Researcher: The target is a bacterial DUF3768 domain-containing protein.

Target sequence: MTKRNTKLIAQQNDLFRQNYGDTNAQKETGIQGQYCITPGISEMPILEQFKITMAVRNFNNFNKDNDPYGEHDMGSFKHNAESIFWKIDCYDLNYEYGSEDPSDLSKTRRVLTVMCAHEY

Starting minibinder: MKLLASDVFEMNGVRFAIAILEDDDGRIYFVQRATDLDDPDAPPEVKAVEISPDNAEELLSLMTSSVDVEDFPDADETFEDVVDEYLN

The predicted pose of the binder on its target:
């Protein structure tokens, strides 16, 4: 059984989230994937969508209550009256199944999704 | 017109280039250029809106650094031309 490298997964998840929309960062780090928003987010004015994106990039409020496995793969925050949720899912290279080892970048693609909490 | 901050990000296959601008009268504008990465023949979509000083202050506090604007404006446009054309 291969040991899961939680610390490395968290670092990779942090870099992927902090580099939201930076094409060069994916090439430099090798942490590749896609950034998605749900209809609840995309229907907001673009200024509000940008504020939410910045809050996701800057998220650092991990603790054992909201991140019990220490992988930094999800979080939530308030934006105005809305509860916003984000998560990172790790897939195989074809986005078909979960990654066998999220820390192995040669086998992994990430999807960061931002949504209203009621859409989760 | 003066560039206060800029950023680039991608979501749902769209690349957004964002600029926060101040004119000589102190008015602040939020400008975006959206490029559909899945359709290279589609022209970028550009929008601009004047924003309040309070919204500008909030955005600038979140955008903790000045960045290069390689993706915005395009080489053939100025920020003044973009605002004049697309302000709603």
């Amino acid at each position: 059984m291969t040991k899961r490298n939680t610390k490395l997964i968290a670092q990779q998840n942090d870099l992927f989230r902090q580099n939201y929309g930076d094409t060069n960062a994916q090439k430099e780090t090798g942490i590749q994937g896609q950034y998605c928003i749900t209809p609840g987010i995309s229907e907001m004015p673009i200024l509000e969508q940008f504020k939410i994106t910045m809050a996701v990039r800057n998220f650092n409020n991990f603790n054992k209550d909201n991140d019990p496995y220490g992988e930094h793969d999800m979080g939530s925050f308030k934006h105005n009256a809305e509860s916003i949720f984000w998560k990172i899912d790790c897939y195989d290279l074809n986005y078909e199944y979960g990654s066998e080892d999220p820390s192995d970048l040669s086998k992994t693609r990430r999807v960061l999704t931002v949504m209203c909490a009621h859409e989760y | 017109m003066k560039l206060l901050a800029s950023d680039v990000f991608e979501m749902n296959g769209v690349r957004f280039a964002i600029a926060i601008l101040e004119d000589d009268d102190g008015r602040i504008y939020f400008v975006q250029r959206a490029t559909d990465l899945d359709d290279p023949d589609a022209p970028p979509e550009v929008k601009a809106v004047e924003i309040s000083p309070d919204n500008a202050e909030e955005l600038l506090s979140l955008m903790t650094s000045s960045v290069d604007v390689e993706d915005f404006p395009d080489a053939d446009e100025t920020f003044e031309d973009v605002v004049d054309e697309y302000l709603n």

Modeller: Every structure and binding outcome here is computed, not measured.

Researcher: On the binder's first strand, M11 rests against the target's Y20, Y35 and I37. Would ordering M to Q at position 11 give me a better binder?

Modeller: Yes, a better predicted binder, which becomes the parent sequence. Q11 keeps that packing and hydrogen-bonds to Y20, suggesting this site rewards a slender side chain with a polar tip.

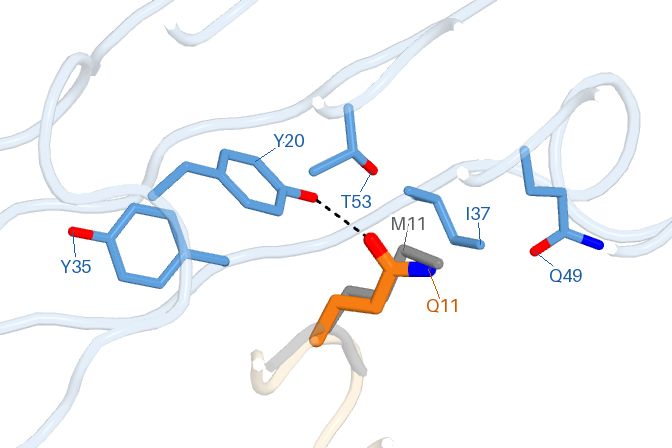
M to Q at position 11, old side chain gray and new orange, with target Y20, Y35 and I37 in blue. Here and below, any dashes link polar atoms that lie close in one sampled model; the discussion ignores those that don't recur across predictions.

Researcher: Binder I18, on strand two, touches target F50. What's I to V at position 18 likely to do?

Modeller: Likely nothing to predicted binding, so the parent sequence stays. Valine still reaches F50, so the extra carbon seems dispensable.

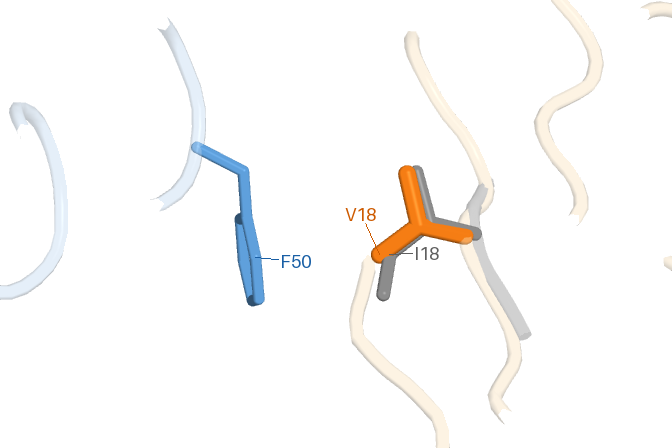
I to V at position 18, beside target F50.

Researcher: The binder's loop residue D71 has no lasting target contact. Does D to E at position 71 give better affinity?

Modeller: No, about equal computed affinity, and it isn't kept. Glutamate finds no steady partner either.

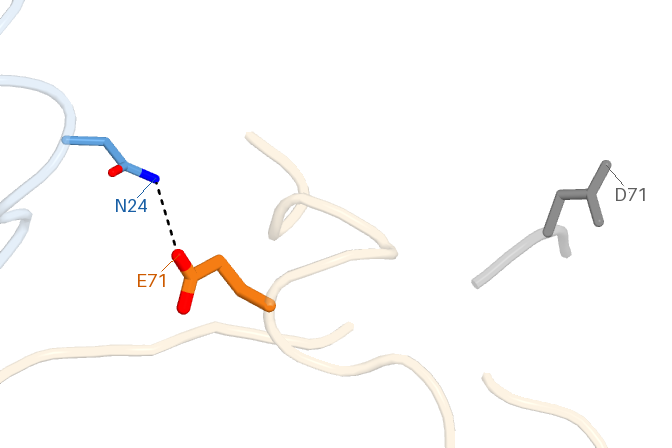
D to E at position 71, with target N24 and the old binder overlaid on the new pose.

Researcher: In the binder's first helix, L59 meets target L47, F50 and K51. Does L to E at position 59 do anything to binding?

Modeller: Yes, it's predicted to weaken it. The binder sits differently, with E59 making no stable contact. That largely greasy patch probably disfavors a carboxylate.

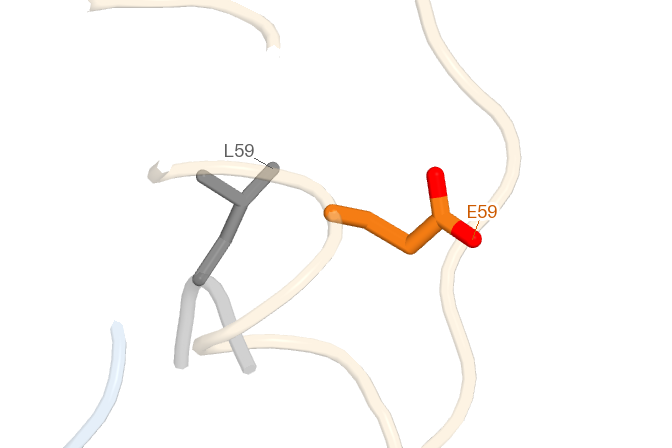
L to E at position 59, with the old binder overlaid on the new pose.

Researcher: Binder E10, on strand one, pairs backbones with target G21, and touches and hydrogen-bonds to T23. Does E to P at position 10 raise, lower or preserve binding?

Modeller: It lowers predicted binding sharply, leaving no reliable pose. Proline lacks a backbone NH and distorts strands, which likely breaks the pairing.

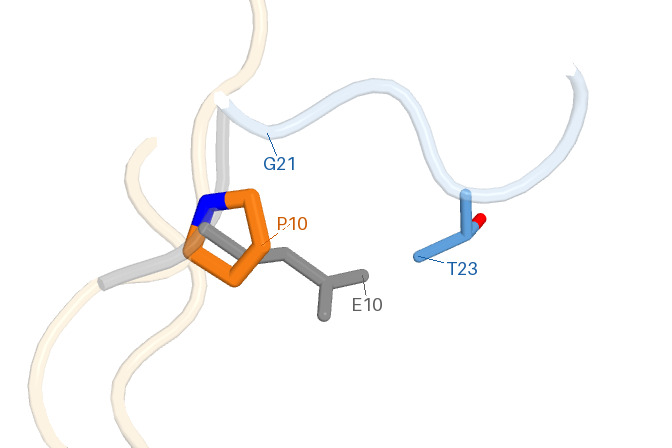
E to P at position 10, with target G21 and T23.

Researcher: Binder Q11 contacts target Y20, Y35 and I37. Its loop neighbor N12 bonds to the Y35 and I37 backbones and touches C36. Briefly: Q to W at position 11 plus N to I at position 12?

Modeller: They greatly impair modelled binding, and no trustworthy pose emerges. Bulk or lost hydrogen bonds could be responsible; neither swap can be singled out.

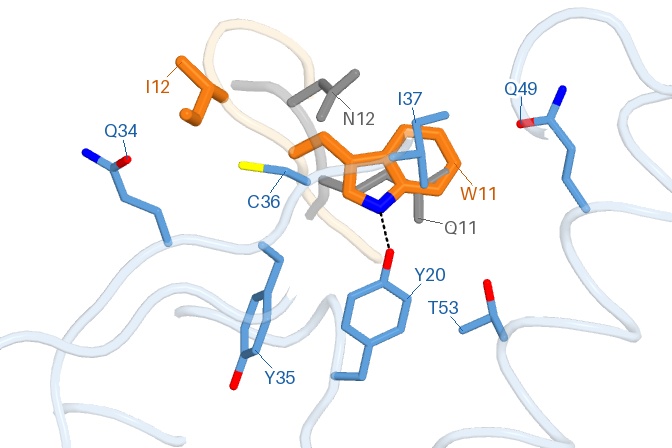
Q to W at position 11 and N to I at position 12, with target Y20, Y35, C36 and I37.

Researcher: Would Q to Y at position 11 alone, replacing the amide bonded to target Y20, give me a better binder?

Modeller: No, a worse one is predicted. Tyrosine lies against target Y20, Y35, C36 and I37 and bonds to Q49, but loses the Y20 hydrogen bond, which may matter more than added packing.

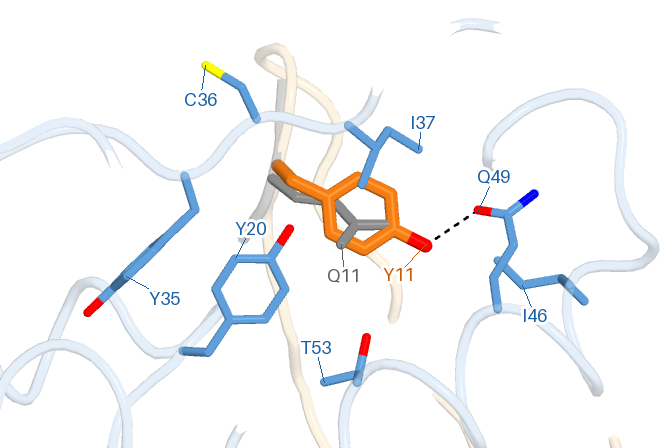
Q to Y at position 11, with target Y20, Y35, C36, I37 and Q49.

Researcher: Back to binder E10, which contacts target G21 and T23. What's E to N at position 10 likely to do?

Modeller: Enhance predicted binding greatly, making this the parent sequence. N10 keeps the G21 pairing and gives up T23, while binder F9 gains target Y20. Shedding negative charge may help, but the contacts don't explain so large a gain.

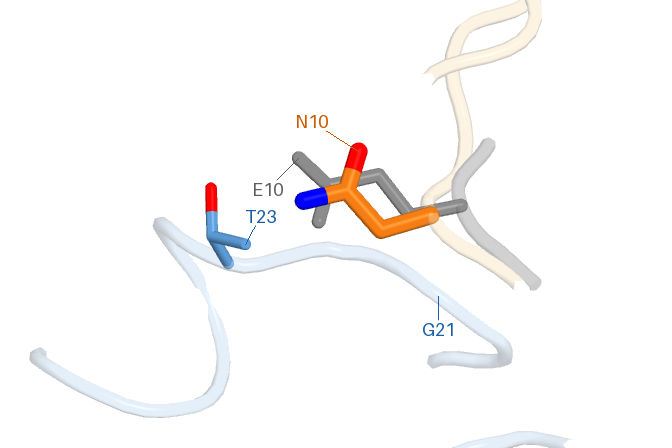
E to N at position 10, with target G21 and T23.

Researcher: Binder Q32, on strand three, touches target I46, and helical L62 touches target M54. Do Q to F at position 32 and L to G at position 62 give better affinity than the parent sequence?

Modeller: Yes, better computed affinity, and both carry forward. F32 stays against I46, while the G62 backbone bonds to target N58. A greasier partner for I46 or that new bond could help; this round can't separate them.

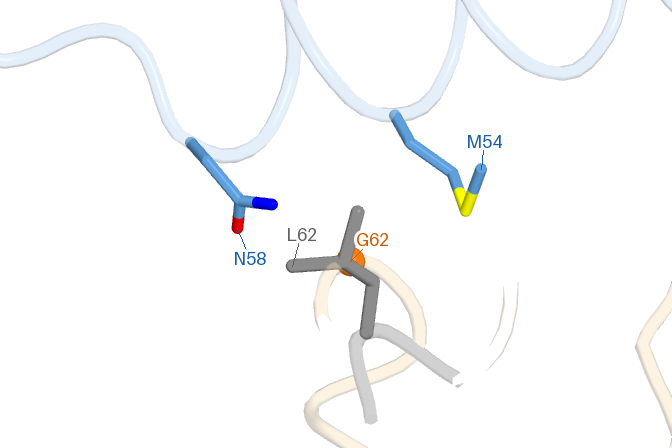
L to G at position 62, with target M54 and N58.

Researcher: The binder's helical E58 forms a salt bridge with target K51, and its loop residue T64 grazes target N58. Do E to K at position 58 and T to I at position 64 do anything?

Modeller: Yes, they severely weaken predicted binding, with no dependable pose. Lysine facing K51 could be repelled, though the other swap may contribute.

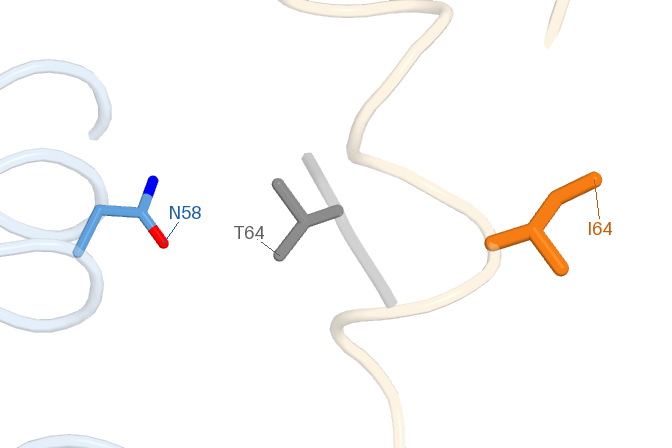
T to I at position 64, overlaid on the earlier pose, with target N58.

Researcher: Binder F9, on strand one, lies against target F50 and T53. Does F to H at position 9 raise, lower or preserve binding?

Modeller: It's expected to lower it. Histidine adds target Y20 and M54 and bonds to T53, but binder Q11 loses its Y20 packing and a bond to target Q49. A nonpolar ring probably suits F50 better.

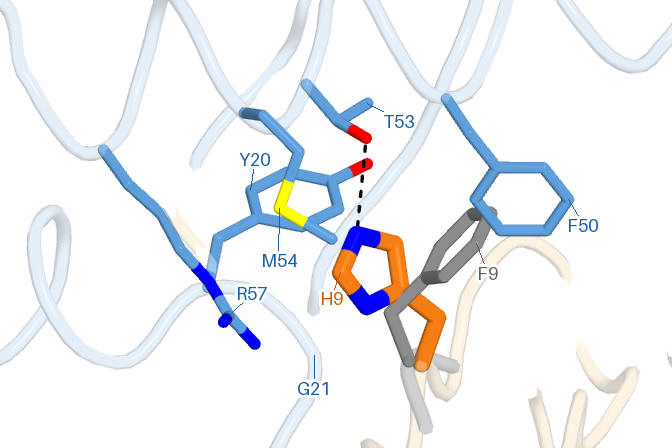
F to H at position 9, with target Y20, F50, T53 and M54.

Researcher: Binder M63, in a loop, touches target F50. Briefly: M to Y at position 63?

Modeller: It impairs predicted binding badly. Tyrosine still meets F50, so contacts don't explain the drop; perhaps a rigid ring fits poorly.

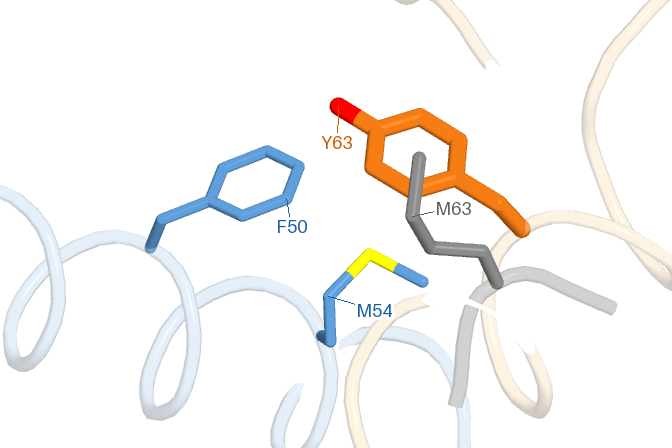
M to Y at position 63, with target F50 and M54.

Researcher: Binder F9 and M63 share target F50, with F9 also reaching T53. Would ordering F to D at position 9 with M to N at position 63 give me a better binder?

Modeller: No, a far worse one in the predictions, without a credible pose. Together these short polar residues probably strip hydrophobic cover from F50.

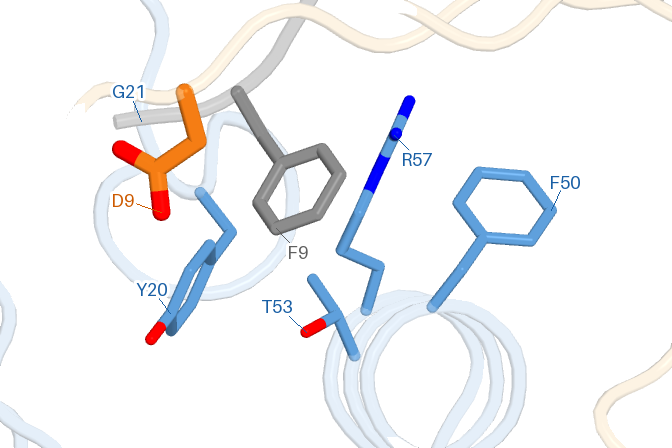
F to D at position 9, with target F50, T53 and R57.

Researcher: What's M to L at position 63, again at that contact with target F50, likely to do?

Modeller: Diminish modelled binding greatly. Leucine touches target F50 and M54, yet binder E58 loses its salt bridge to K51. Methionine's flexible, unbranched shape may be what fits.

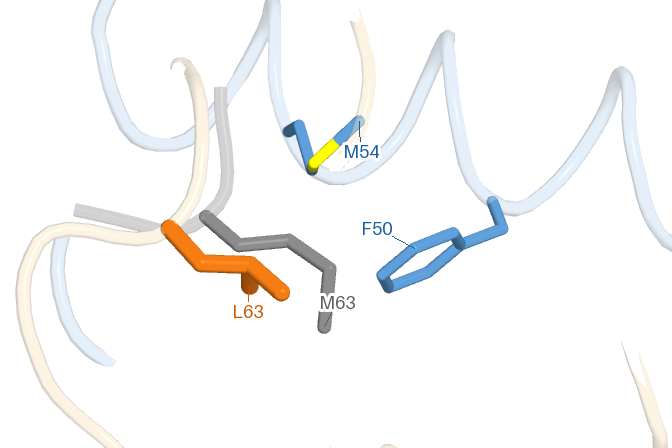
M to L at position 63, with target F50 and M54.

Researcher: Binder D7, on strand one, touches target F50 and salt-bridges R57; binder N12 holds target Y35 through I37. Do D to Y at position 7 and N to L at position 12 give better affinity?

Modeller: No, far poorer predicted affinity. Y7 meets target F50, M54 and R57 and bonds to the Y20 backbone, but the salt bridge goes. L12 retains only C36. The combined polar losses probably outweigh the gains.

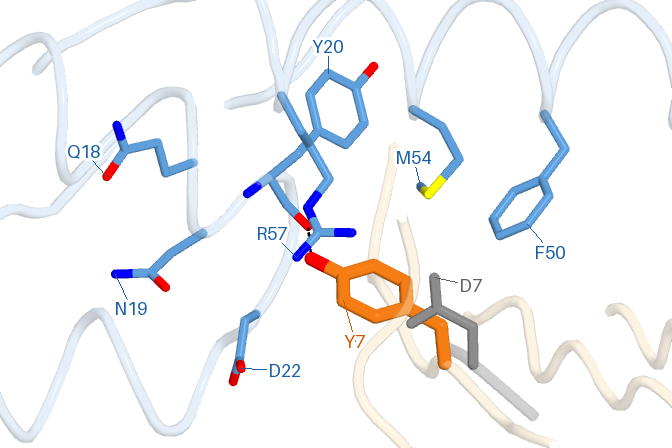
D to Y at position 7, with target Y20, F50, M54 and R57.

Researcher: Binder N10 pairs with target G21, and helical N55 hydrogen-bonds to target K51. Does N to D at positions 10 and 55 do anything?

Modeller: Yes, it weakens computed binding, although D10 keeps the pairing and D55 gains a salt bridge to K51. Restoring negative charge at position 10 may be the cost, but that swap isn't isolated.

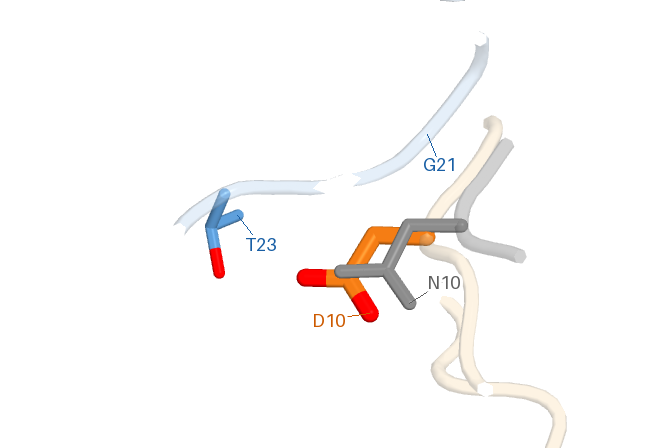
N to D at position 10, with target G21 and T23.

Researcher: Binder L59 now nestles among target L47, F50, K51 and M54. Does L to F at position 59 raise, lower or preserve binding?

Modeller: It lowers it steeply in the predictions. F59 loses M54, and binder G62 loses its bond to target N58. The ring may be too bulky for the helix to seat properly.

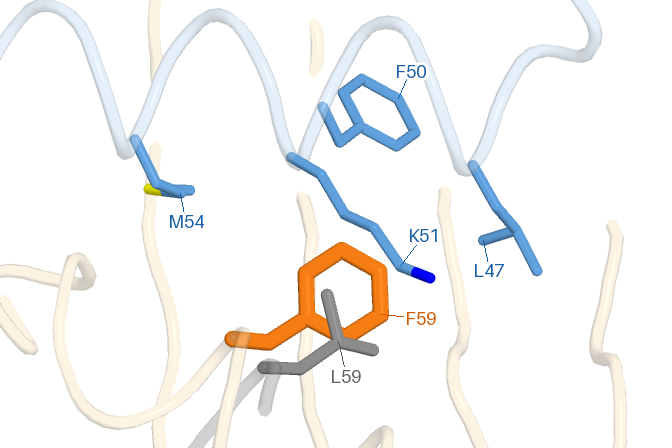
L to F at position 59, with target L47, F50, K51 and M54.

Researcher: Binder N12 bonds to the target's Y35 and I37 backbones and touches C36. Briefly: N to Y at position 12?

Modeller: It impairs expected binding. The Y35 and C36 contacts survive but the I37 bond doesn't, suggesting asparagine's side-chain amide matters.

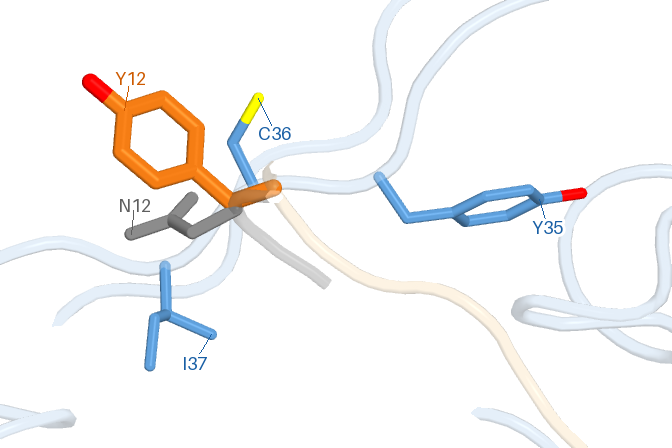
N to Y at position 12, with target Y35, C36 and I37.

Researcher: Binder G62 bonds through its backbone to target N58. Would ordering G to P at position 62 give me a better binder?

Modeller: No, a worse predicted binder. Proline touches target M54 but loses that bond, perhaps because its ring constrains the helix backbone.

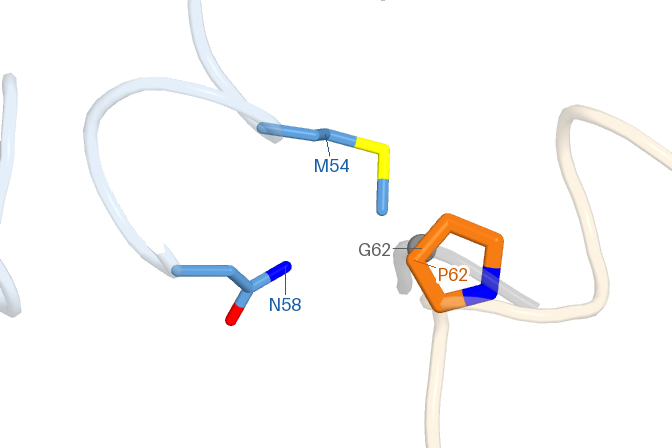
G to P at position 62, with target M54 and N58.

Researcher: Which design comes out best?

Modeller: The one combining E to N at position 10, M to Q at position 11, Q to F at position 32 and L to G at position 62. It is predicted to bind far better than the start, with a confidently modelled interface.

Its sequence: MKLLASDVFNQNGVRFAIAILEDDDGRIYFVFRATDLDDPDAPPEVKAVEISPDNAEELLSGMTSSVDVEDFPDADETFEDVVDEYLN

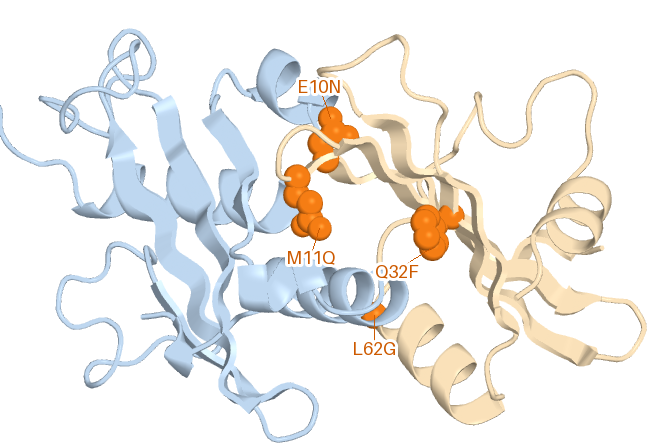
The final complex, target pale blue and binder pale orange, with side chains changed from the start as orange spheres.

Researcher: What does this target want from a binder?

Modeller: The predictions favor closely fitted hydrophobic side chains over the target's I46, L47, F50 and M54. On the binder, that means phenylalanine at position 9, leucine at 59 and methionine at 63, supported by F16, F30 and either isoleucine or valine at 18. F32 and G62 are favored as a pair.

Around that core, they favor neutral amides at binder positions 10 to 12, with hydrogen bonds to target G21, Y20, Q49, Y35 and I37. Binder D7 and E58 face target R57 and K51 and look worth keeping, though each changes only alongside another swap.

They disfavor proline at positions 10 and 62, tyrosine at 11, 12 or 63, histidine at 9, and glutamate or phenylalanine at 59. Even leucine at 63 is costly, so a similar side chain with extra contacts need not improve predicted binding.